Mutating a nanobody against TadD

The target is Flp pilus assembly protein TadD from Granulicella aggregans: MAEGNASRAAELFEQVLAARPGDVEAAHGLIRALVDSGRVDEALARTQQLIEREPDDVLAVTRLSMIYQQKGMITEAEAAAARAKILGWKMELRGGPVAKTDL

The starting nanobody, numbered sequentially along its chain, is: QVQLQESGGGLVQAGGSLRLSCAASGRTDSTFAMGWFRQAPGKEREFVATVRWFSGSTVYADFVKGRFTLSRDNAKNMVYLQMNSLKPEDTAVYYCGADIIGRGGYRPEGYDYWGQGTQVTVSS

The predicted pose of the binder on its target:
């Protein structure tokens, strides 16, 4: 059941993204569906593509850390988690995302 | 972990050309971007060029002004910097860096792994 629902969800989010390539919510939905269906390498690629466009998206960087952890890439996962923490602090201090500099 | 090795540096007269190479090995599936930076004596490491792995888009520092071209060979995990119309001001150690978490940007702090550097010397 969960794999079938996740595979159908991934297909639907792909269709949304085909029509609206910059739809961040659909990109997150697709990534979640890919993870839930065990398609980890595809989830990694889609997460990286989202971050390339939205480098300050805290949820996307958090997902990247989780995906790196799942693949045994611990150093990379820790670096991504540290970045996500910094991004979360910046959002709380400013009431929203402001992409000024990397730390 | 990603390991990076630069090559192709050397001595060239002003107006000449060099091609730098950066070989990537290890967990290269983590790479968001690979970039070139340079460091002259007494200066901080400065951005030269970067390629984003997924879009393929390239960004160059303003001082490049079309003189350098960045390219990649995905099959070999190689990135190249073709440097034309070289000037004495281009003299520096050139470093290849890899961004594995997608910070992006033009700062050395956005890159997680570095090569050991290759010297470029442009004589007048």
């Amino acid at each position: 059941m969960a794999e079938g629902n996740a595979s159908r969800a991934a297909e639907l989010f792909e269709q949304v993204l085909a029509a609206r390539p910059g739809d961040v919510e659909a990109a997150h939905g697709l990534i979640r569906a890919l993870v839930d269906s065990g398609r980890v390498d595809e989830a990694l690629a889609r997460t990286q593509q989202l971050i390339e466009r939205e480098p300050d998206d805290v949820l996307a960087v958090t997902r990247l850390s989780m995906i790196y952890q799942q693949k045994g890439m611990i150093t990379e996962a820790e670096a991504a988690a540290a970045r996500a923490k910094i991004l979360g602090w910046k959002m709380e201090l400013r009431g929203g995302p402001v992409a000024k500099t990397d730390l | 972990q990603v390991q990076l090795q630069e090559s192709g540096g050397g001595l060239v007269q002003a107006g000449g050309s060099l091609r730098l190479s950066c070989a990537a090995s290890g967990r290269t599936d983590s790479t968001f971007a690979m970039g070139w930076f340079r460091q002259a004596p007494g200066k901080e490491r400065e951005f030269v060029a970067t390629v984003r792995w997924f879009s393929g888009s390239t960004v160059y520092a303003d001082f490049v002004k079309g003189r350098f071209t960045l390219s990649r060979d995905n099959a070999k995990n190689m990135v190249y910097l073709q440097m034309n119309s070289l000037k004495p001001e281009d003299t520096a150690v050139y470093y290849c860096g890899a961004d594995i978490i997608g910070r992006g940007g033009y700062r050395p702090e956005g890159y997680d792994y570095w090569g050991q550097g290759t010297q470029v010397t442009v004589s007048s």

Every structure here, and every gain, loss or lack of change, is a computed estimate rather than a measurement.

Q: What happens when the nanobody receives S30->T in CDR1 and Y106->L in CDR3?

A: Predicted binding is improved. T30 loses the backbone hydrogen bond that S30 makes to target Y68, but with its extra methyl group it lies against both Y68 and M73. Position 106 has no lasting target contact either way, and binder D29 loses its salt bridge to target K71. Added nonpolar contact may explain the gain, though either mutation could contribute. This mutant becomes the working design.

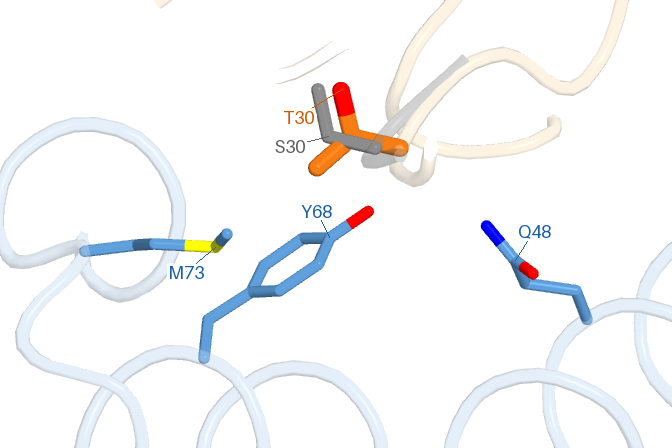
S30->T is shown near target Q48, Y68 and M73, with the old side chain gray, the new one orange and target residues blue. Throughout, dashed lines are the polar contacts of just the one model drawn; the text counts only contacts that most of the models share.

Q: How does the working design respond to F32->L in CDR1 and W53->T in CDR2?

A: The pair brings a predicted gain. L32 keeps phenylalanine's contacts with target Q48 and I51 but no longer reaches L64. Where W53 only grazes target E52, T53 hydrogen bonds to it through the backbone. Smaller side chains may let these loops settle against the helix. Both mutations are kept.

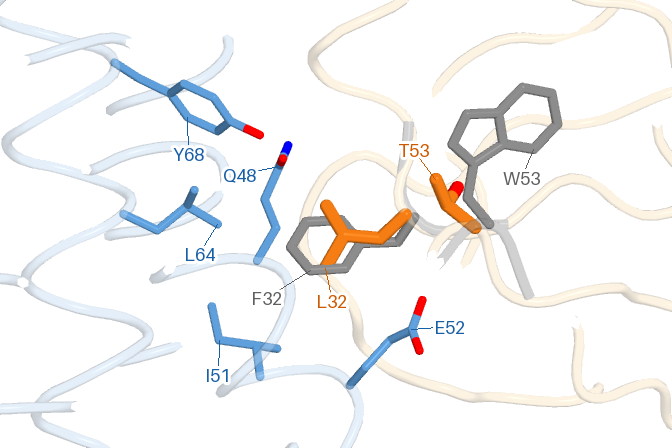
F32->L and W53->T appear with target Q48, I51, E52 and L64.

Q: What about G110->D and Y113->F, both in CDR3?

A: Together they are predicted to improve binding. Neither glycine nor aspartate at 110 steadily touches the target. Without its hydroxyl, residue 113 loses a hydrogen bond to target E76 and just brushes T75, while binder framework residue Q1 gains packing and a hydrogen bond with T75. That exchange may account for the result. Both mutations join the working design.

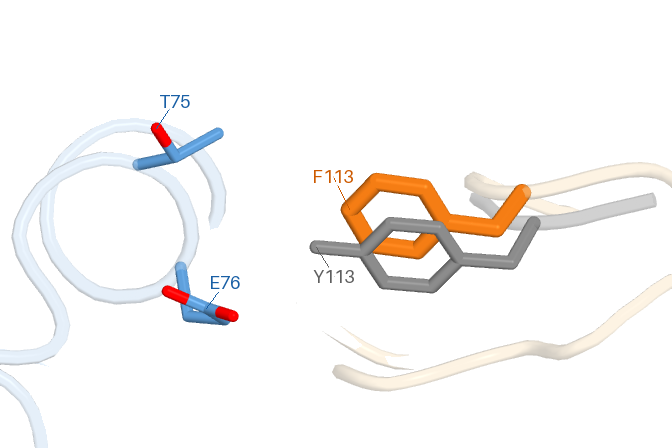
Y113->F is drawn beside target T75 and E76.

Q: What follows from T30->I in CDR1 with R52->K in CDR2?

A: Predicted binding is reduced. I30 meets target Y68 and M73 as threonine does. Binder K52 still rests against target E52 but lacks arginine's hydrogen bond to its backbone, so positive charge alone may not suffice here. Binder Q1 also loses its contacts with target T75. The working design stays as it is.

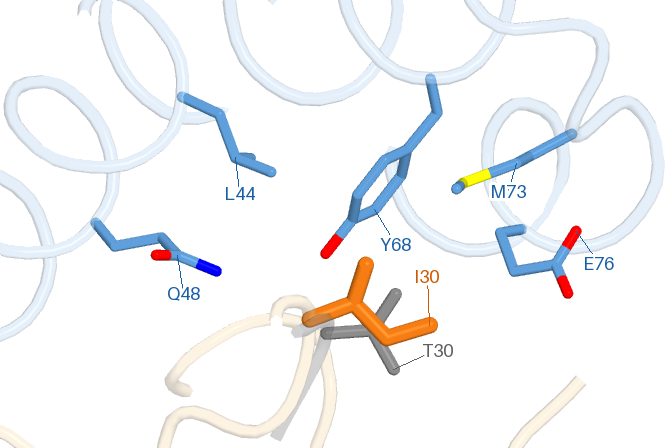
T30->I is shown among target L44, Q48, Y68 and M73.

Q: How does a mutant with G102->K and R103->N in CDR3 fare?

A: It suffers a large predicted loss and is discarded. In the working design, G102 lightly touches target I51 and P55, and R103 lies against target R83 despite their shared charge. The mutant cannot be placed reliably, so its contacts are unknown. The loop may need glycine's compactness and flexibility, a long side chain at 103, or both.

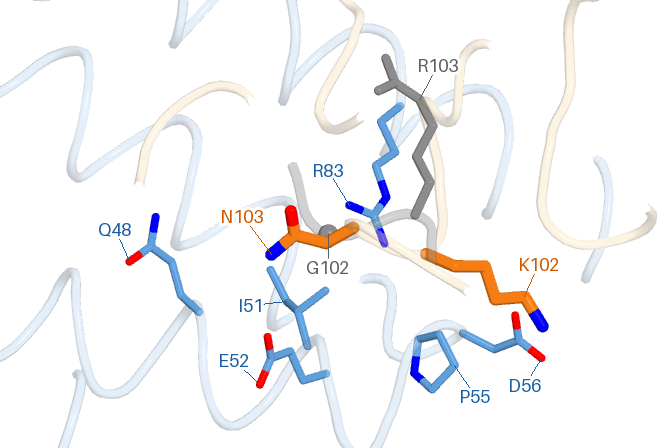
G102->K and R103->N appear near target I51, P55 and R83.

Q: What is the effect of R27->M in CDR1 and F54->D in CDR2?

A: They are predicted to impair binding severely, and neither is kept. Beforehand, R27 contacts target M73, while F54 covers target Q48, Q49 and E52 and bonds to E52 through its backbone. Afterwards, no dependable binding arrangement emerges. Replacing a broad ring with a negative charge beside a glutamate is a plausible cause, although position 27 may contribute.

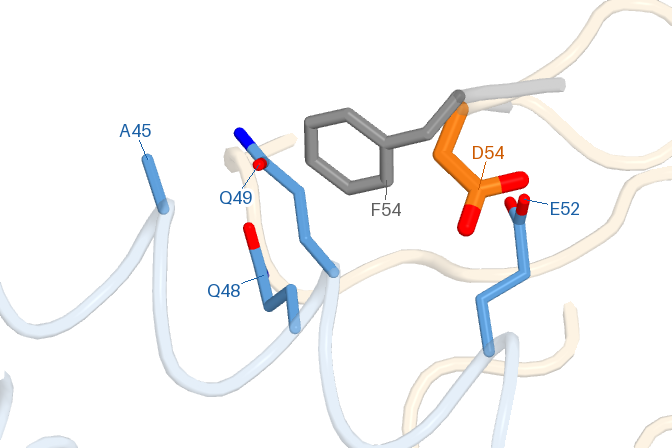
F54->D is overlaid on the working design's pose beside target Q48, Q49 and E52.

Q: Suppose F54->M in CDR2 is paired with I101->H in CDR3?

A: Predicted binding is greatly reduced, so the pair is dropped. The mutant's placement is uncertain, leaving only the old contacts as clues. Methionine lacks the flat face that F54 offers the helix, and polar histidine may suit the surface under I101 poorly, since target A79 and A80 present methyl groups there, next to R83.

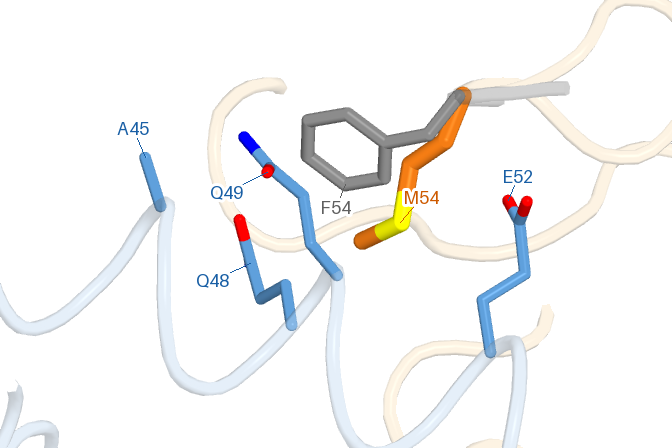
F54->M is superimposed on the earlier pose, with target A45, Q48, Q49 and E52.

Q: And R27->Y in CDR1 with F54->R in CDR2?

A: This combination is predicted to be very harmful and is not adopted. Arginine could in principle pair with target E52, but there is no trustworthy model of the complex to support that. Disturbing F54's contact with the helix, or R27's with target M73, could explain the loss.

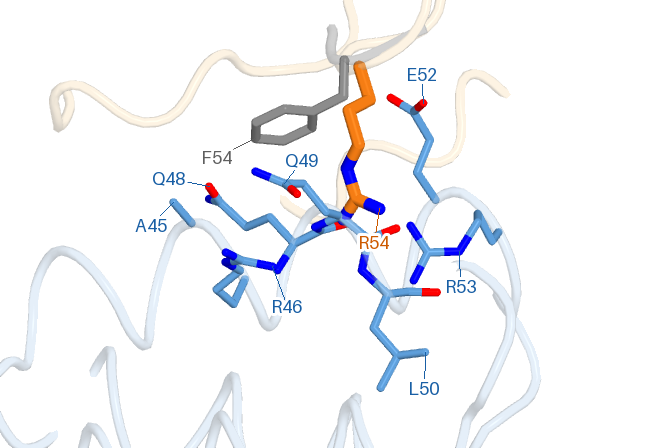
F54->R is laid onto the earlier pose near target Q48, Q49, E52 and R53.

Q: What do T30->Y in CDR1 and S55->N in CDR2 do?

A: They cause a large predicted loss, and the working design stands. Its S55 hydrogen bonds to target E52 through both backbone and side chain, and its T30 sits against target Y68 and M73. Both replacements are bulkier and might upset these fits, but the mutant's position is too uncertain to tell.

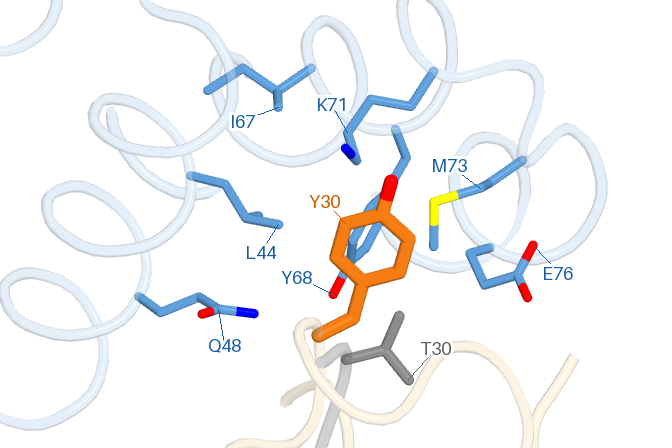
T30->Y is placed on the earlier pose among target L44, Q48, Y68 and M73.

Q: How do R27->T in CDR1 and T53->M in CDR2 compare with the working design?

A: Predicted binding is sharply reduced. Yet T27 still touches target M73, and M53 retains the backbone hydrogen bond to target E52. The contacts do not explain this result. Neither mutation is carried forward.

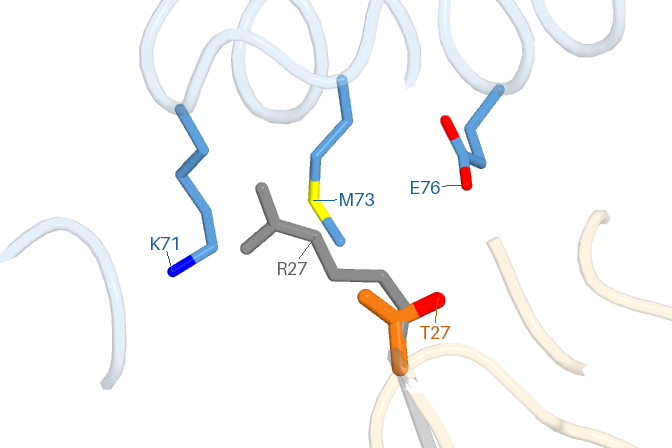
R27->T is shown with target K71, M73 and E76.

Q: What comes of F54->W in CDR2 alongside R103->K in CDR3?

A: The pair is predicted to impair binding greatly and is set aside. W54 still covers target Q48, Q49 and E52, but the backbone hydrogen bond to E52 disappears. K103 leaves target R83 and only skims P55. Either loss could matter: keeping a residue aromatic or basic does not guarantee keeping its interactions.

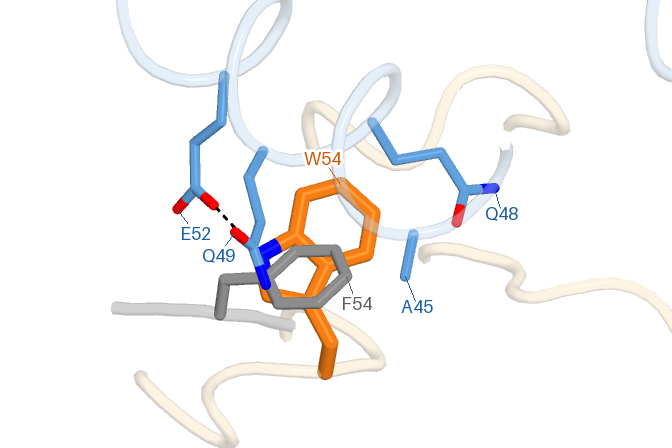
F54->W appears beside target A45, Q48, Q49 and E52.

Q: What if S55->T in CDR2 accompanies I101->F in CDR3?

A: A large predicted loss results, with no reliable structure for the complex. Threonine's branch might disturb the hydrogen bonds that S55 makes to target E52, and phenylalanine might be too bulky for isoleucine's place against target A79, A80 and R83. The working design keeps S55 and I101.

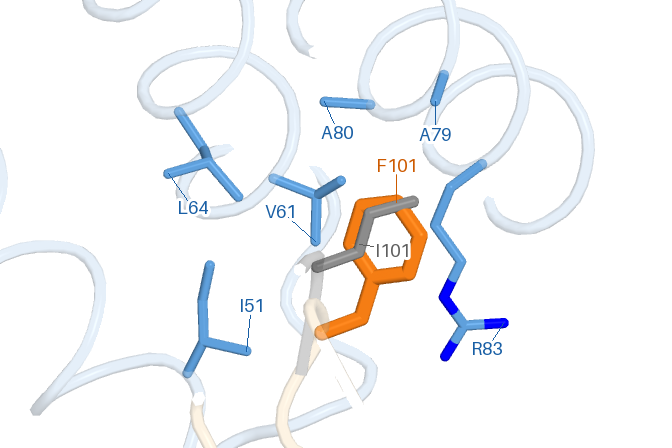
I101->F is drawn with target V61, L64, A79, A80 and R83.

Q: Where do D29->S in CDR1 and I101->V in CDR3 lead?

A: Predicted binding is essentially unchanged. S29 preserves the backbone hydrogen bond to target Q48, which suggests that aspartate's charge is dispensable. V101, branched and nonpolar like isoleucine, still meets target A79, A80 and R83. Binder R27 gains packing and a salt bridge with target E76, but with no net benefit the mutant is not adopted.

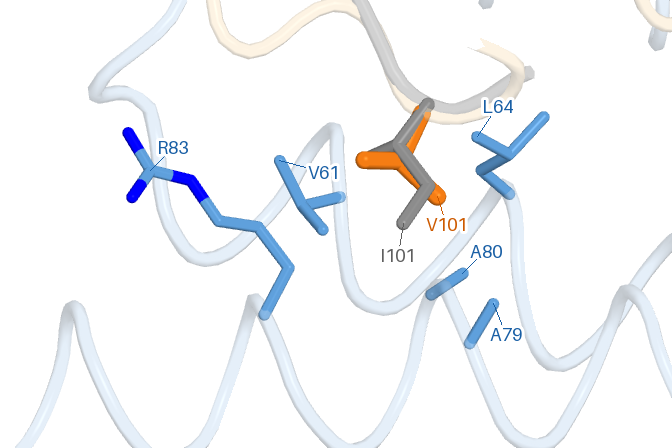
I101->V is shown near target A79, A80 and R83.

Q: And if I101->V comes with D29->L instead?

A: This version is predicted to be harmful and is left behind. V101 holds the same contacts, but L29 loses the hydrogen bond to target Q48 and makes no stable contact in return. Binder Q1 also stops packing against target T75. Because this mutant and the previous one differ only at 29, leucine is the poorer choice there, perhaps because it shifts the loop's backbone.

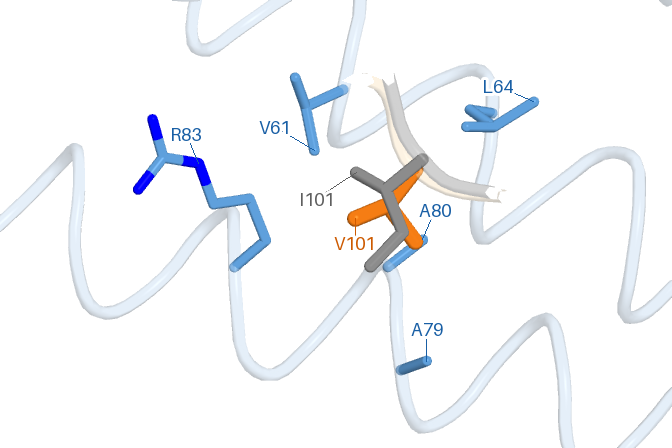
I101->V appears among target V61, L64, A79, A80 and R83.

Q: What happens with R27->Y in CDR1 and R103->M in CDR3?

A: Predicted binding is heavily reduced, and the nanobody shifts on the target. Y27 trades target M73 for packing and a hydrogen bond with E76. M103 touches target I51 and R83 without arginine's like charge, binder D99 forms a salt bridge with R83, and binder F54 reaches target A45. However, binder Q1 loses its hold on target T75 and E76, and binder D29 approaches the similarly negative E76. These costs may outweigh the new contacts. The mutant is discarded.

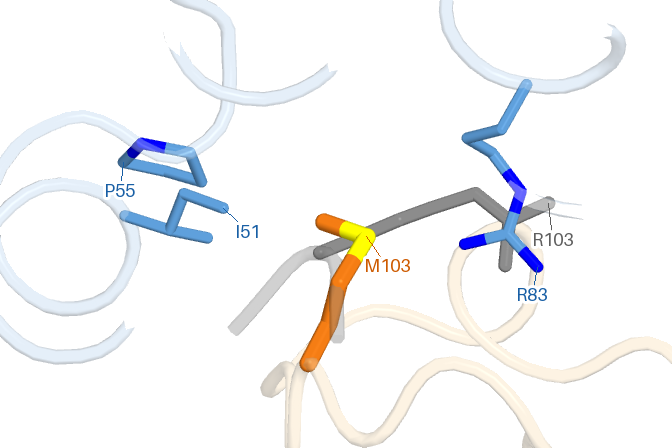
R103->M is shown with target I51, P55 and R83, the old binder laid onto the new pose.

Q: How about T30->Y in CDR1 with I101->Q in CDR3?

A: They are predicted to be very harmful. Y30 keeps target Y68 and M73, adding L44 and a backbone hydrogen bond to Q48. Q101 hydrogen bonds with target E76 and R83 but packs only against A80. Binder Q1 again lets go of target T75 and E76. The new bonds apparently fail to repay what is lost, and neither mutation is kept.

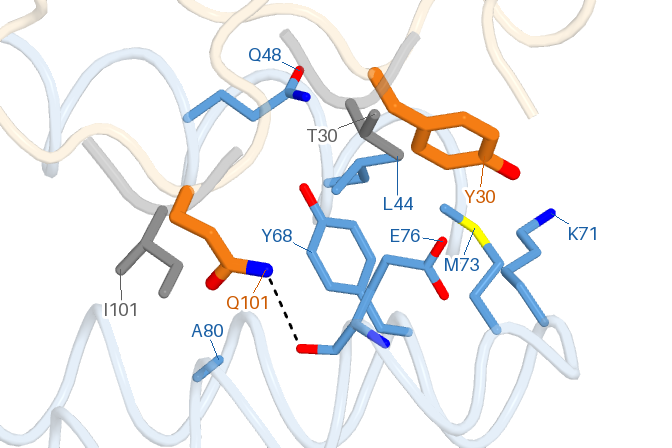
T30->Y and I101->Q appear with target L44, Q48, Y68, M73, E76 and A80.

The best design overall carries S30->T, F32->L, W53->T, Y106->L, G110->D and Y113->F. Its interface is modelled with confidence, and its predicted binding is greatly improved over the start.

Its sequence is: QVQLQESGGGLVQAGGSLRLSCAASGRTDTTLAMGWFRQAPGKEREFVATVRTFSGSTVYADFVKGRFTLSRDNAKNMVYLQMNSLKPEDTAVYYCGADIIGRGGLRPEDYDFWGQGTQVTVSS

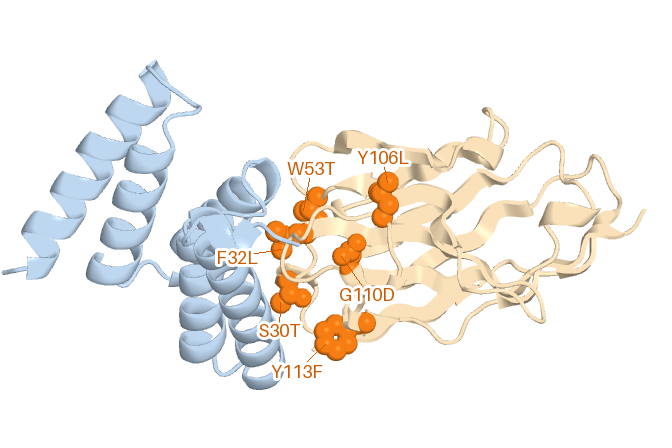
The final complex shows the target in pale blue and the binder in pale orange, with side chains that differ from the start as orange spheres.

The predictions favor a binder that surrounds target E52 with hydrogen bonds from CDR2, using arginine at 52, threonine at 53, serine at 55 and a phenylalanine at 54 that also covers target Q48 and Q49. In CDR1 they favor R27 against target M73, a compact T30 against Y68 and M73, and a nonpolar L32 against Q48 and I51. Binder position 29 suits a small polar residue that preserves the backbone bond to target Q48.

In CDR3, the preferred design has I100 bridging target Y68 and E76, a branched aliphatic residue at 101 over target A79, A80 and R83, and then G102 and R103. Binder Q1 holds target T75 and E76.

The predictions argue against leucine at 29, and against mutants that replace F54, enlarge residues 30 or 55, put aromatic or polar groups at 101, or exchange the interface arginines. Since the mutations come in pairs, most of these single-position preferences remain inferences.